The target is a DUF4376 domain-containing protein from Sporomusa.

Target sequence: MVKYLAHYNADTGTIQGFYSSGLHRDIPSPTLEITAEQHADYFARGQNHRVIDGVWTYVEPEGPTLDERKNNLRAAINVERDRREQGGFVYAGKQFDSDATSVIRINAAVNTAVSAILAETEFAVNWTAADNTTVPLDAQGLLGLSAALAQHSNTQHVRARDLKEQLEEAETAEELVEVETLLEEWKAEA

Starting binder sequence: MKIEKLFEVLLILLKILIFYYERFYDDDDPDDPDYPKWMSRENFENYLSLFKKAIAKFLKKAKEEK

The predicted pose of the binder on its target:
Amino acid sequence: MVKYLAHYNADTGTIQGFYSSGLHRDIPSPTLEITAEQHADYFARGQNHRVIDGVWTYVEPEGPTLDERKNNLRAAINVERDRREQGGFVYAGKQFDSDATSVIRINAAVNTAVSAILAETEFAVNWTAADNTTVPLDAQGLLGLSAALAQHSNTQHVRARDLKEQLEEAETAEELVEVETLLEEWKAEA
Amino acid sequence: MKIEKLFEVLLILLKILIFYYERFYDDDDPDDPDYPKWMSRENFENYLSLFKKAIAKFLKKAKEEK
């Protein structure tokens, strides 16, 4: 029968190595003799056993700290905000794209539209909606599209900011669950 | 262009500028300093320049129609 010696830190009880008197001559101290079953269980249960007051003890691993949970939730709020921001917006009864490339195109087109207004020349563009239909826009229409994009982005960021303010004020696990619930409700909105 | 249409253009540009102003002057979320990336200082200054030009044109038209 193989017997194991568990070398452990005397102050923390953490396991630092396993030895056998039949195989090793210089075994560090302190040690605790454990069974082959205890040795196997250590690895099966995430290596969370400690030696406490000379006793082989399973210590339930701690979950994330409150601060770690807050950091994770803050990141999840940002992911949802970005998903919605880049997920398109409504203008004049039609859906338009709001991905990074579309945003660049809209902002660039505003310069041309305003230049035409100032020069009192014609501006017209056929803008592609998200359903691949074209929407004719004059200068005022294109400016309206740009304003709708800005409003759409602001809405998502204000929603995320409101959640993060509540998250920052949370001091208990129950308060964090409230924020998690609000985020799941936001994800479920249309 | 009629002065009423130019006024409407000014209102749209102003709305856009207000979104940028809130971005830059309402202490942004410290955990997301790039929000939204396209609402950059460069783009703000561009919209502000366009707005100033539109104001000048509006005032000129208002004087011509008095």

Everything said here about structure and binding comes from computational prediction, not from laboratory measurement.

## Candidate 1: K2Y

This edit replaced Lys2, at the start of the binder's helix 1, with Tyr. It brought a plain predicted gain over the starting design, so K2Y was carried forward. Lys2 had made no steady contact with the target. Tyr2 lay against the target's Ile117 and Glu120, and its side chain hydrogen-bonded to the backbone of Ile117. Met1 lost its own packing on Ile117, while Lys5 picked up contact with Gln140. The likely reason is that Tyr offers both an aromatic face and a polar hydroxyl, and this spot has a use for each.

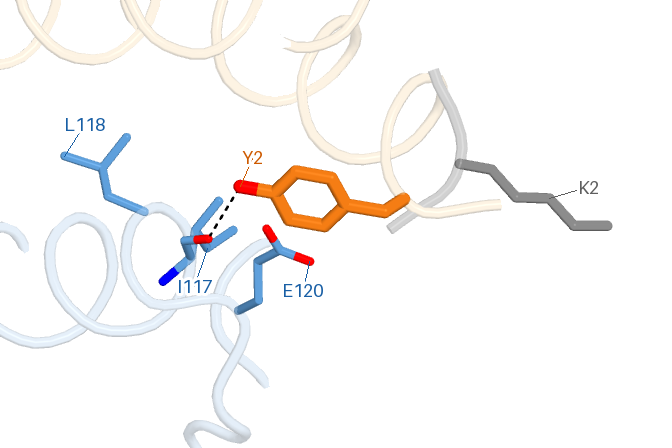
Close-up of K2Y, with the old side chain in gray, the new one in orange and the target's Ile117, Leu118 and Glu120 in blue. Throughout, dashed lines are the polar contacts of just the one model drawn; the discussion ignores those that don't recur across predictions.

## Candidate 2: I12L + K15Q + I16L + R23E

Three of these edits sat along helix 1, and the fourth, R23E, fell in the loop after it. Together they are predicted to impair binding relative to the running best, which stayed as it was. Leu12 still packed on the target's Leu143, but Leu16 kept only Ser146 and lost Ala147. Arg23 had packed on Asn154 and His157 and hydrogen-bonded to His157, despite sitting near the like-charged Arg161. Glu23 kept only the packing on His157. Over on helix 2, Asn46 lost its hydrogen bond to Asn111 and Tyr47 lost the one to Ser146. Swapping Arg for Glu removes the charge clash with Arg161, yet no salt bridge appeared in its place. With four edits at once, the loss can't be pinned on any of them.

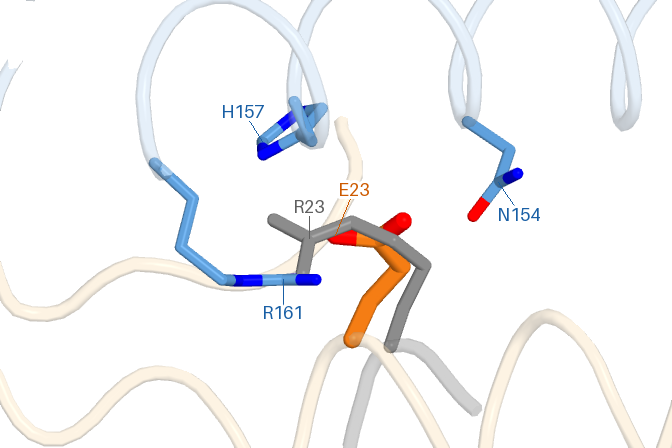
Close-up of R23E, with the target's Asn154, His157 and Arg161.

## Candidate 3: K53R

Here Lys53, in helix 2, became Arg. The modelled interface neither improved nor deteriorated to any clear degree, and the edit was not kept. Both side chains packed on the target's Leu118 and did nothing else of note. Both are long and positively charged, which probably explains why the exchange mattered so little.

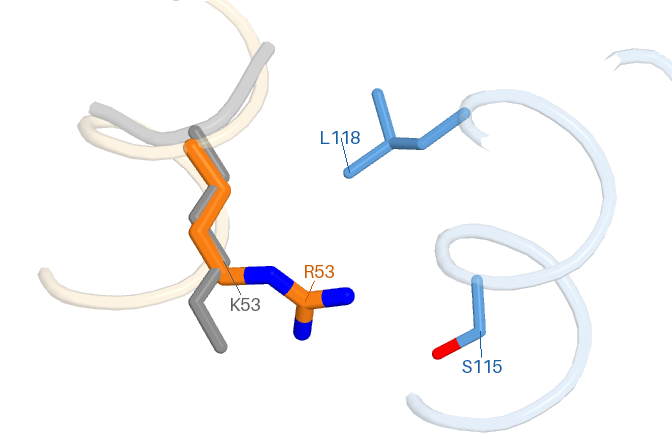
Close-up of K53R, with the target's Ser115 and Leu118.

## Candidate 4: Y2W + K15A + Y20Q + N46E

This set touched helix 1 at three positions and helix 2 at one. The result was a predicted loss against the running best, so all four edits were dropped. Trp2 still packed on the target's Ile117 and Glu120 and reached Thr121 as well, but the hydrogen bond to the backbone of Ile117 was gone. Ala15 and Gln20 made no steady contact, where Lys15 and Tyr20 had made only marginal ones. Glu46 kept the hydrogen bond to Asn111. In the loop, Asp34 took over from Asp32 as the salt-bridge partner of Arg81. The missing hydrogen bond at position 2 may have contributed, since Trp is larger than Tyr but has no hydroxyl. The grouping leaves that unproven.

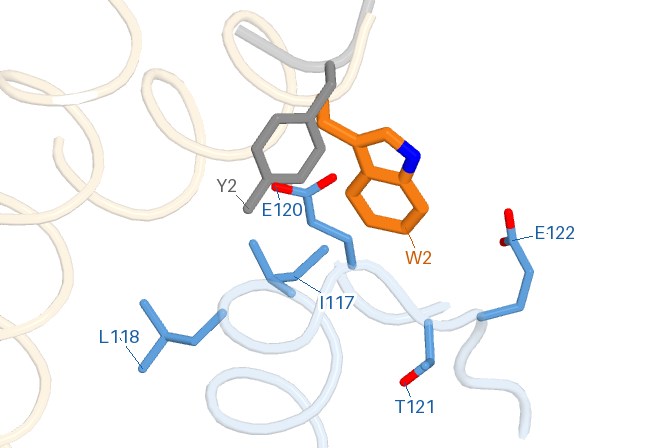
Close-up of Y2W, with the target's Ile117, Leu118, Glu120, Thr121 and Glu122.

## Candidate 5: I16R + E22D + D32L + K61L

These edits were spread over helix 1, the loop and helix 2. The modelled interface deteriorated badly and the binder shifted on the target, so the running best stood. Ile16 had packed on the target's Ser146 and Ala147. Arg16 hydrogen-bonded to Ser146, including its backbone, but no longer packed on Ala147. Leu32 gave up a salt bridge with Arg81, though Asp34 formed one instead. Leu61 gave up a salt bridge with Glu120 that nothing replaced. Val9 also lost Leu143, and Phe19 lost Gln151. One plausible strain is a charged Arg where a greasy side chain had been, but the loss of charge at position 61 could matter as much.

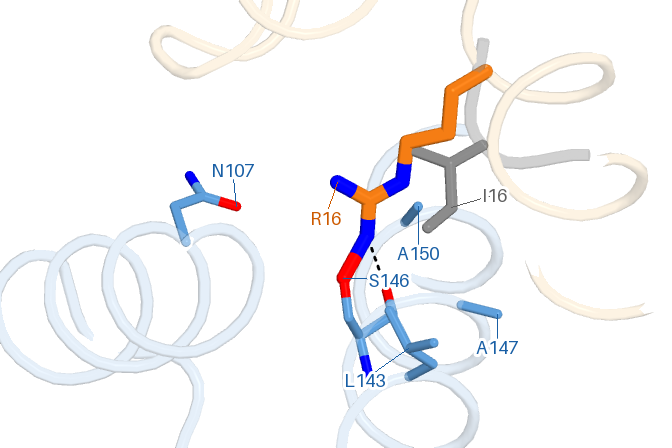
Close-up of I16R, with the target's Asn107, Leu143, Ser146, Ala147 and Ala150.

## Candidate 6: Y47M

A single edit in the middle of helix 2 turned Tyr47 into Met. It is predicted to impair binding, by a plain margin, and Tyr47 was retained. That Tyr had hydrogen-bonded to the target's Asn107 and Ser146 while packing on Val110. Met47 kept only a marginal touch on Val110. The loop gained some contacts, including a salt bridge from Asp34 to Arg161, but they did not make up the difference. Met is greasy enough for Val110 but has no hydroxyl to offer Asn107 and Ser146, which is the likely cause.

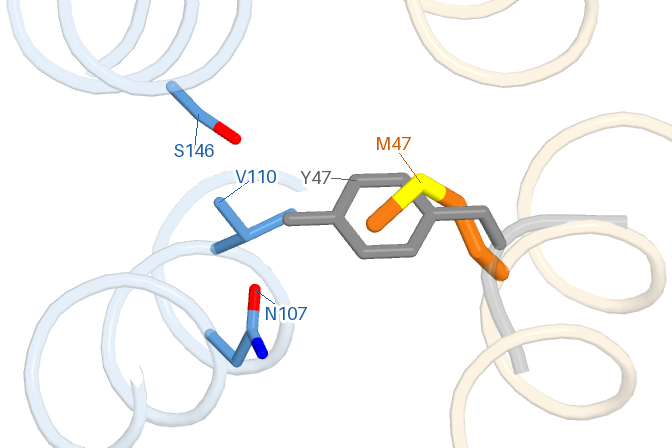
Close-up of Y47M, with the target's Asn107, Val110 and Ser146.

## Candidate 7: K5R + L13A + K15E + R23F

This candidate changed three helix 1 positions and Arg23 in the loop. It suffered a large predicted loss: the model no longer settled on a trustworthy way of docking, and the running best was unchanged. Before the edits, Lys5 packed on the target's Gln140, Leu13 sat at the edge of Val114 and Leu143, and Arg23 contacted Asn154 and His157. Without a reliable pose, the new side chains have no contacts worth reading. Trimming Leu13 to Ala removes greasy bulk from the helix, which may have hurt, but three other edits came with it.

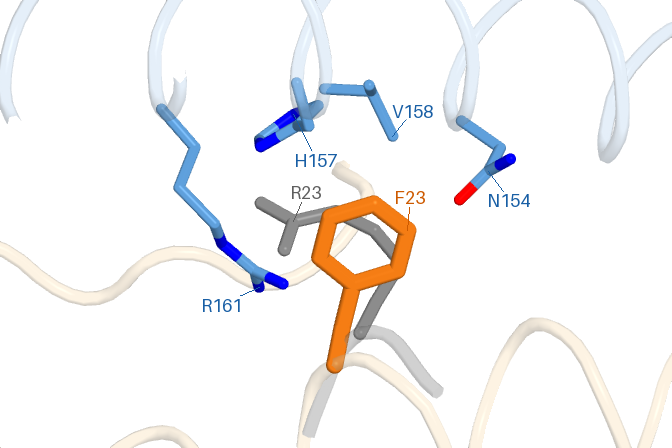
Close-up of R23F, with the target's Asn154, His157, Val158 and Arg161.

## Candidate 8: L13K

Position 13 in helix 1 was tested alone here, with Leu replaced by Lys. The predicted loss was large, again with no dependable docked pose, and Leu13 stayed. Its direct contacts had looked minor, just a light touch on the target's Val114 and Leu143. Since this was the only edit, the damage does belong to it. A positive charge is a poor match for those two greasy neighbors, and that is the probable explanation.

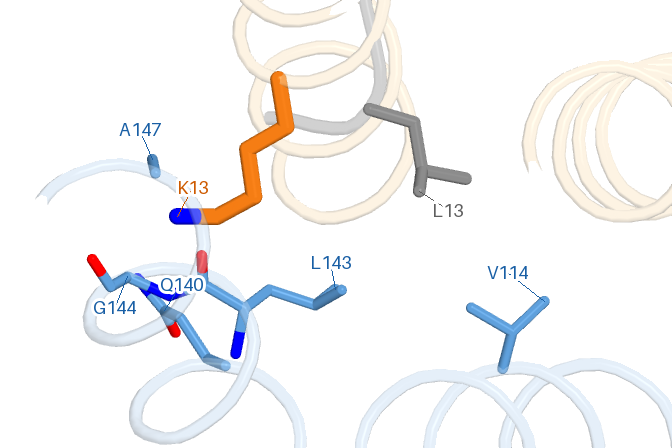
Close-up of L13K, with the target's Val114, Gln140, Leu143, Gly144 and Ala147.

## Candidate 9: Y47E

Tyr47 in helix 2 was edited again, this time to Glu. Binding is predicted to be impaired, and the running best kept its Tyr. Glu47 only grazed the target's Asn107 and Val110, and both of Tyr47's hydrogen bonds, to Asn107 and Ser146, were absent. Glu can form hydrogen bonds, so polarity alone seems not to be enough. It lacks the aromatic ring, and its charge is unlikely to suit Val110.

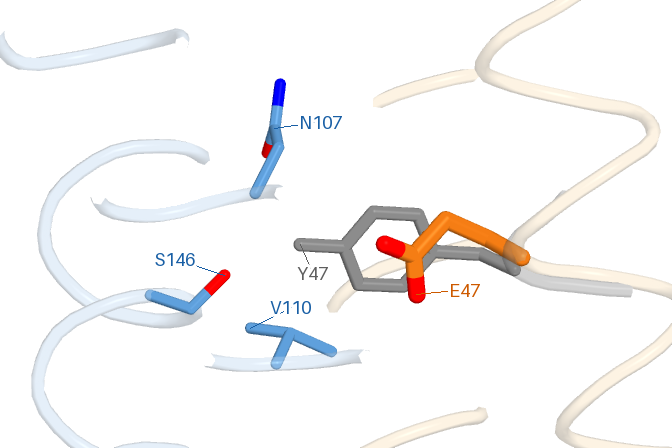
Close-up of Y47E, with the target's Asn107, Val110 and Ser146.

## Candidate 10: E22D + R23I + D28E + P36S

All four edits fell in the loop between the two helices. As a set they gave a plain predicted gain, and all four were carried forward. Ile23 packed on the target's Ser153, Asn154 and His157, whereas Arg23 had packed on the last two and sat near the like-charged Arg161. The backbone at Asp22 hydrogen-bonded to Arg161, and the backbone at Phe19 to Asn154. Ser36 gained a hydrogen bond to Glu85, while Glu28, like Asp28 before it, touched nothing steadily. Asp34 replaced Asp32 in the salt bridge with Arg81. Removing a positive charge from beside Arg161 is a reasonable part of the explanation, but the gain belongs to the group.

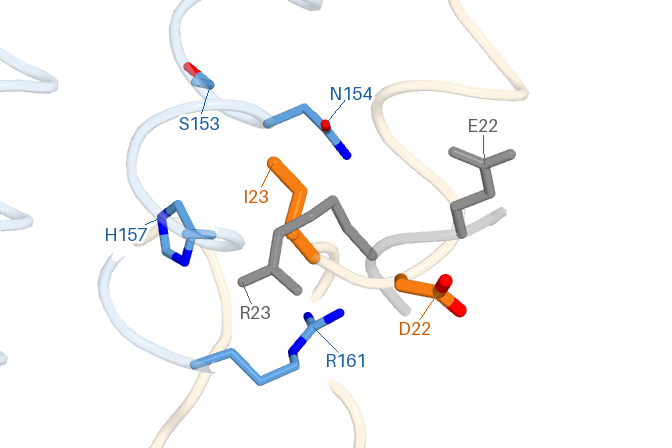
Close-up of R23I and E22D, with the target's Ser153, Asn154, His157 and Arg161.

## Candidate 11: A54V

This edit enlarged Ala54, in helix 2, to Val. The prediction was essentially level with the running best, and Ala54 stayed. Ala54 had brushed the target's Leu118, and Val54 brushed Val114 too. Elsewhere Asp29 gained contacts, including a salt bridge with Lys164, while Val9 lost Ile117 and Lys57 lost its packing on Glu120. The added bulk is small and lies at the margin of the contact, so a flat result is unsurprising.

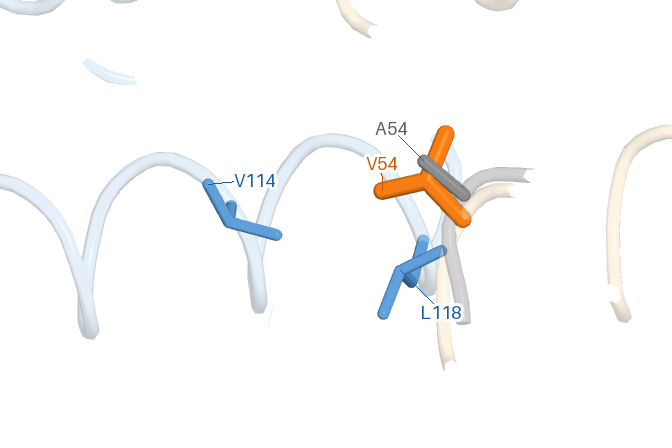
Close-up of A54V, with the target's Val114 and Leu118.

## Candidate 12: L6A

Leu6, in helix 1, was cut back to Ala. There was no clear predicted change, and the edit was not adopted. Leu6 had only skimmed the target's Ile117 and Leu118, and Ala6 reached neither. Tyr2 moved its hydrogen bond and packing from Ile117 to Leu118, and Val9 exchanged Leu143 for Val114. The lost bulk had been doing little at the interface, and these neighboring shifts may have covered for it.

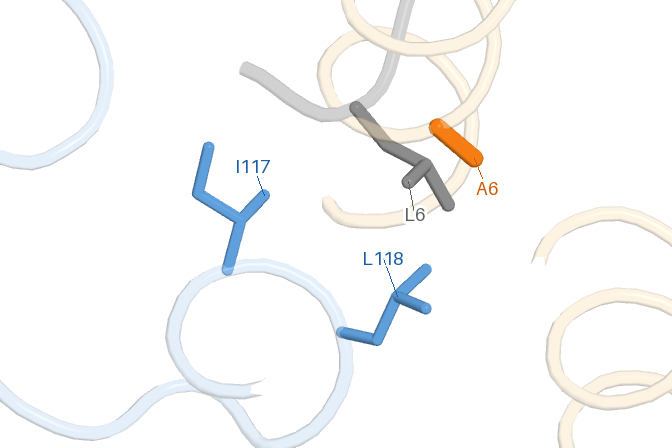
Close-up of L6A, with the target's Ile117 and Leu118.

## Candidate 13: P33W

In the loop, Pro33 became Trp. Predicted binding held steady, and Pro33 was kept. Neither residue made a steady contact with the target. Even a large aromatic side chain adds little if it has nothing to pack against.

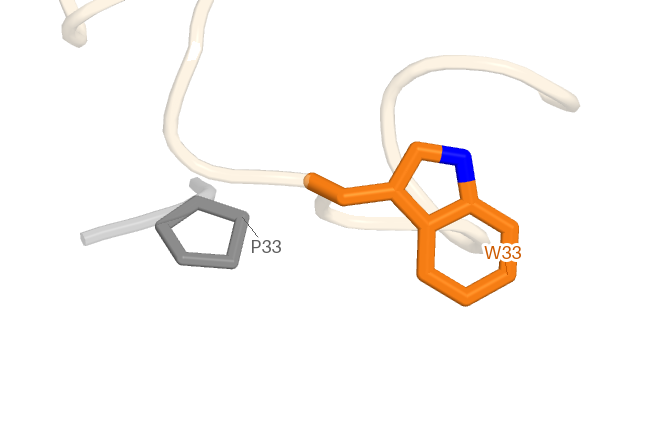
Close-up of P33W, with the old binder laid onto the new pose and no target residue close enough to be drawn.

## Candidate 14: Y2E + I16W + Y20L + Y47F

Three helix 1 positions and Tyr47 in helix 2 changed together. The modelled interface deteriorated severely, the binder shifted, and nothing was carried forward. Glu2 lost every contact Tyr2 had made with the target's Ile117 and Glu120. Trp16 still met Ser146 and gained Leu149 and Ala150, but lost Ala147. Leu20 lost Ala150. Phe47 kept the packing on Asn107 and Val110 without the hydrogen bonds. Phe19 lost its backbone hydrogen bond to Asn154. Glu2 would sit near the like-charged Glu120, a likely source of trouble, though not separable from the rest.

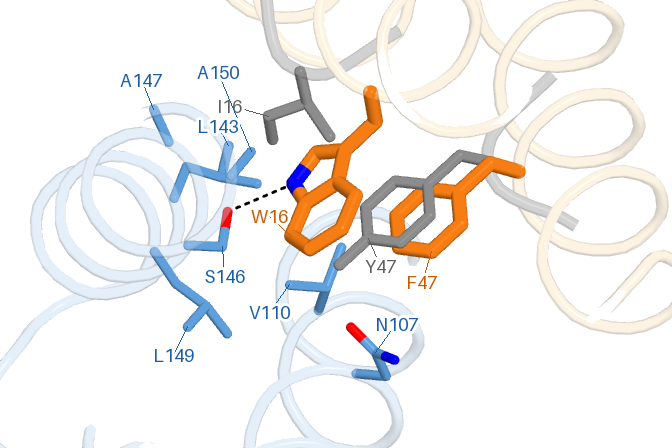
Close-up of I16W and Y47F, with the target's Asn107, Val110, Leu143, Ser146, Ala147, Leu149 and Ala150.

## Candidate 15: E8F + Y20D + P33A + K37E

Two of these edits were in helix 1 and two in the loop. They led to a large predicted loss, with no docked arrangement the model could support, so the running best remained. Glu8 had hydrogen-bonded to the target's Gln140 and Tyr20 had packed on Ala150, while Pro33 and Lys37 had no steady contacts. Phe8 cannot replace Glu8's polar contact, and Asp20 is a poor stand-in for an aromatic ring against Ala150. Either could have contributed.

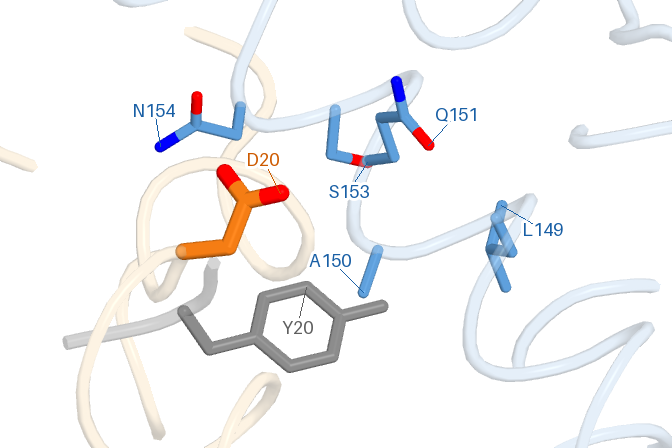
Close-up of Y20D, with the variant laid onto the earlier design's pose and the target's Leu149, Ala150, Gln151, Ser153 and Asn154.

## Candidate 16: I16V

Ile16 in helix 1 was shortened to Val. The outcome was about even with the running best, and Ile16 stayed. Ile16 packed on the target's Ser146 and Ala147, Val16 on Ala147 and Ala150. Tyr47 lost its hydrogen bond to Ser146 but kept the one to Asn107, and Asp32 regained a salt bridge with Arg81. Val is only slightly smaller and just as greasy, which probably accounts for the tie.

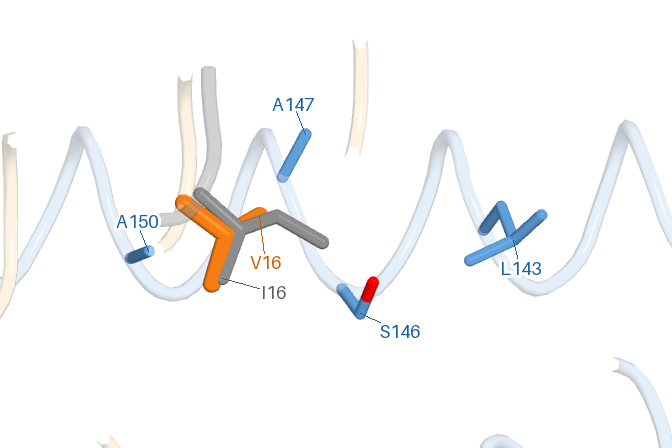
Close-up of I16V, with the target's Leu143, Ser146, Ala147 and Ala150.

## Candidate 17: E8L + Y20F + D32T + Y47F

This candidate combined two helix 1 edits, one loop edit and one in helix 2. A large predicted loss followed, the docked pose could not be trusted, and the running best held. Three of the edits removed polar groups facing the target: Glu8 had bonded to Gln140, Tyr47 to Asn107 and Ser146, and Tyr20 had packed on Ala150. Asp32 had no steady contact to lose. Stripping out that much polarity at once may be the cause, but the edits cannot be ranked.

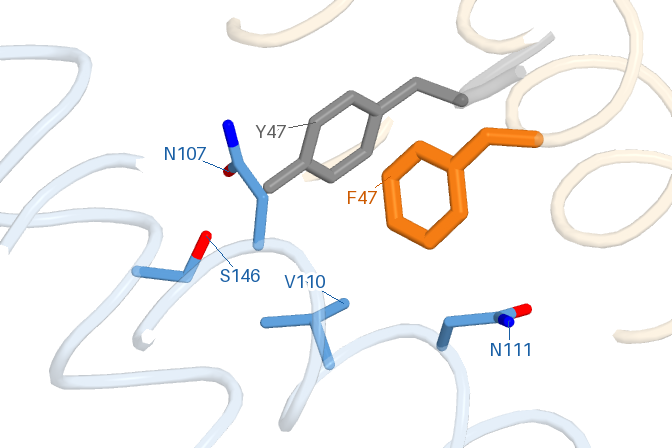
Close-up of Y47F, with the target's Asn107, Val110, Asn111 and Ser146.

## What this target wants from a binder

The best design overall was candidate 10, carrying K2Y + E22D + R23I + D28E + P36S, with a large predicted gain over the start.

Final binder sequence: MYIEKLFEVLLILLKILIFYYDIFYDDEDPDDPDYSKWMSRENFENYLSLFKKAIAKFLKKAKEEK

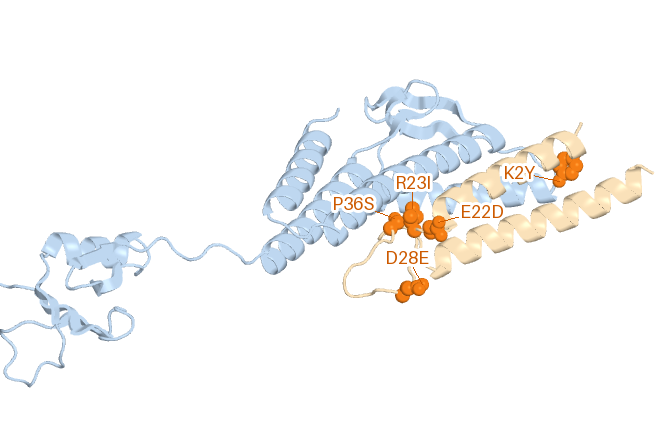
The whole final complex, with the target in pale blue, the binder in pale orange and the side chains that differ from the start as orange spheres.

The predictions favor a greasy helix 1 with polar contacts at its edges. Position 13 needs a greasy side chain such as Leu, and Lys there was ruinous on its own. Position 16 accepts Ile or Val against Ser146 and Ala147; Leu, Arg and Trp appeared only in losing groups. Tyr suits position 2, beside Ile117 and Glu120.

On helix 2, Tyr47 is the clearest requirement. Met and Glu each failed there alone, and Phe appeared only in groups that lost heavily. Its bond to Ser146 seems dispensable, since I16V lost it at no cost. Lys57 and Lys61 form salt bridges with Glu120, so positive charge looks sensible there, though only Lys61 was ever changed, and in a group.

In the loop, Ile23 against Ser153, Asn154 and His157 came with a gain, but as part of a set. An acidic residue near Arg81 recurs, and Asp32 and Asp34 can trade that role.

Avoid placing charge against Val114 and Leu143, and be wary of removing Glu8, whose replacements came only in failed groups. Positions 6, 33, 53 and 54 tolerated their single edits, so they offer freedom but little predicted gain.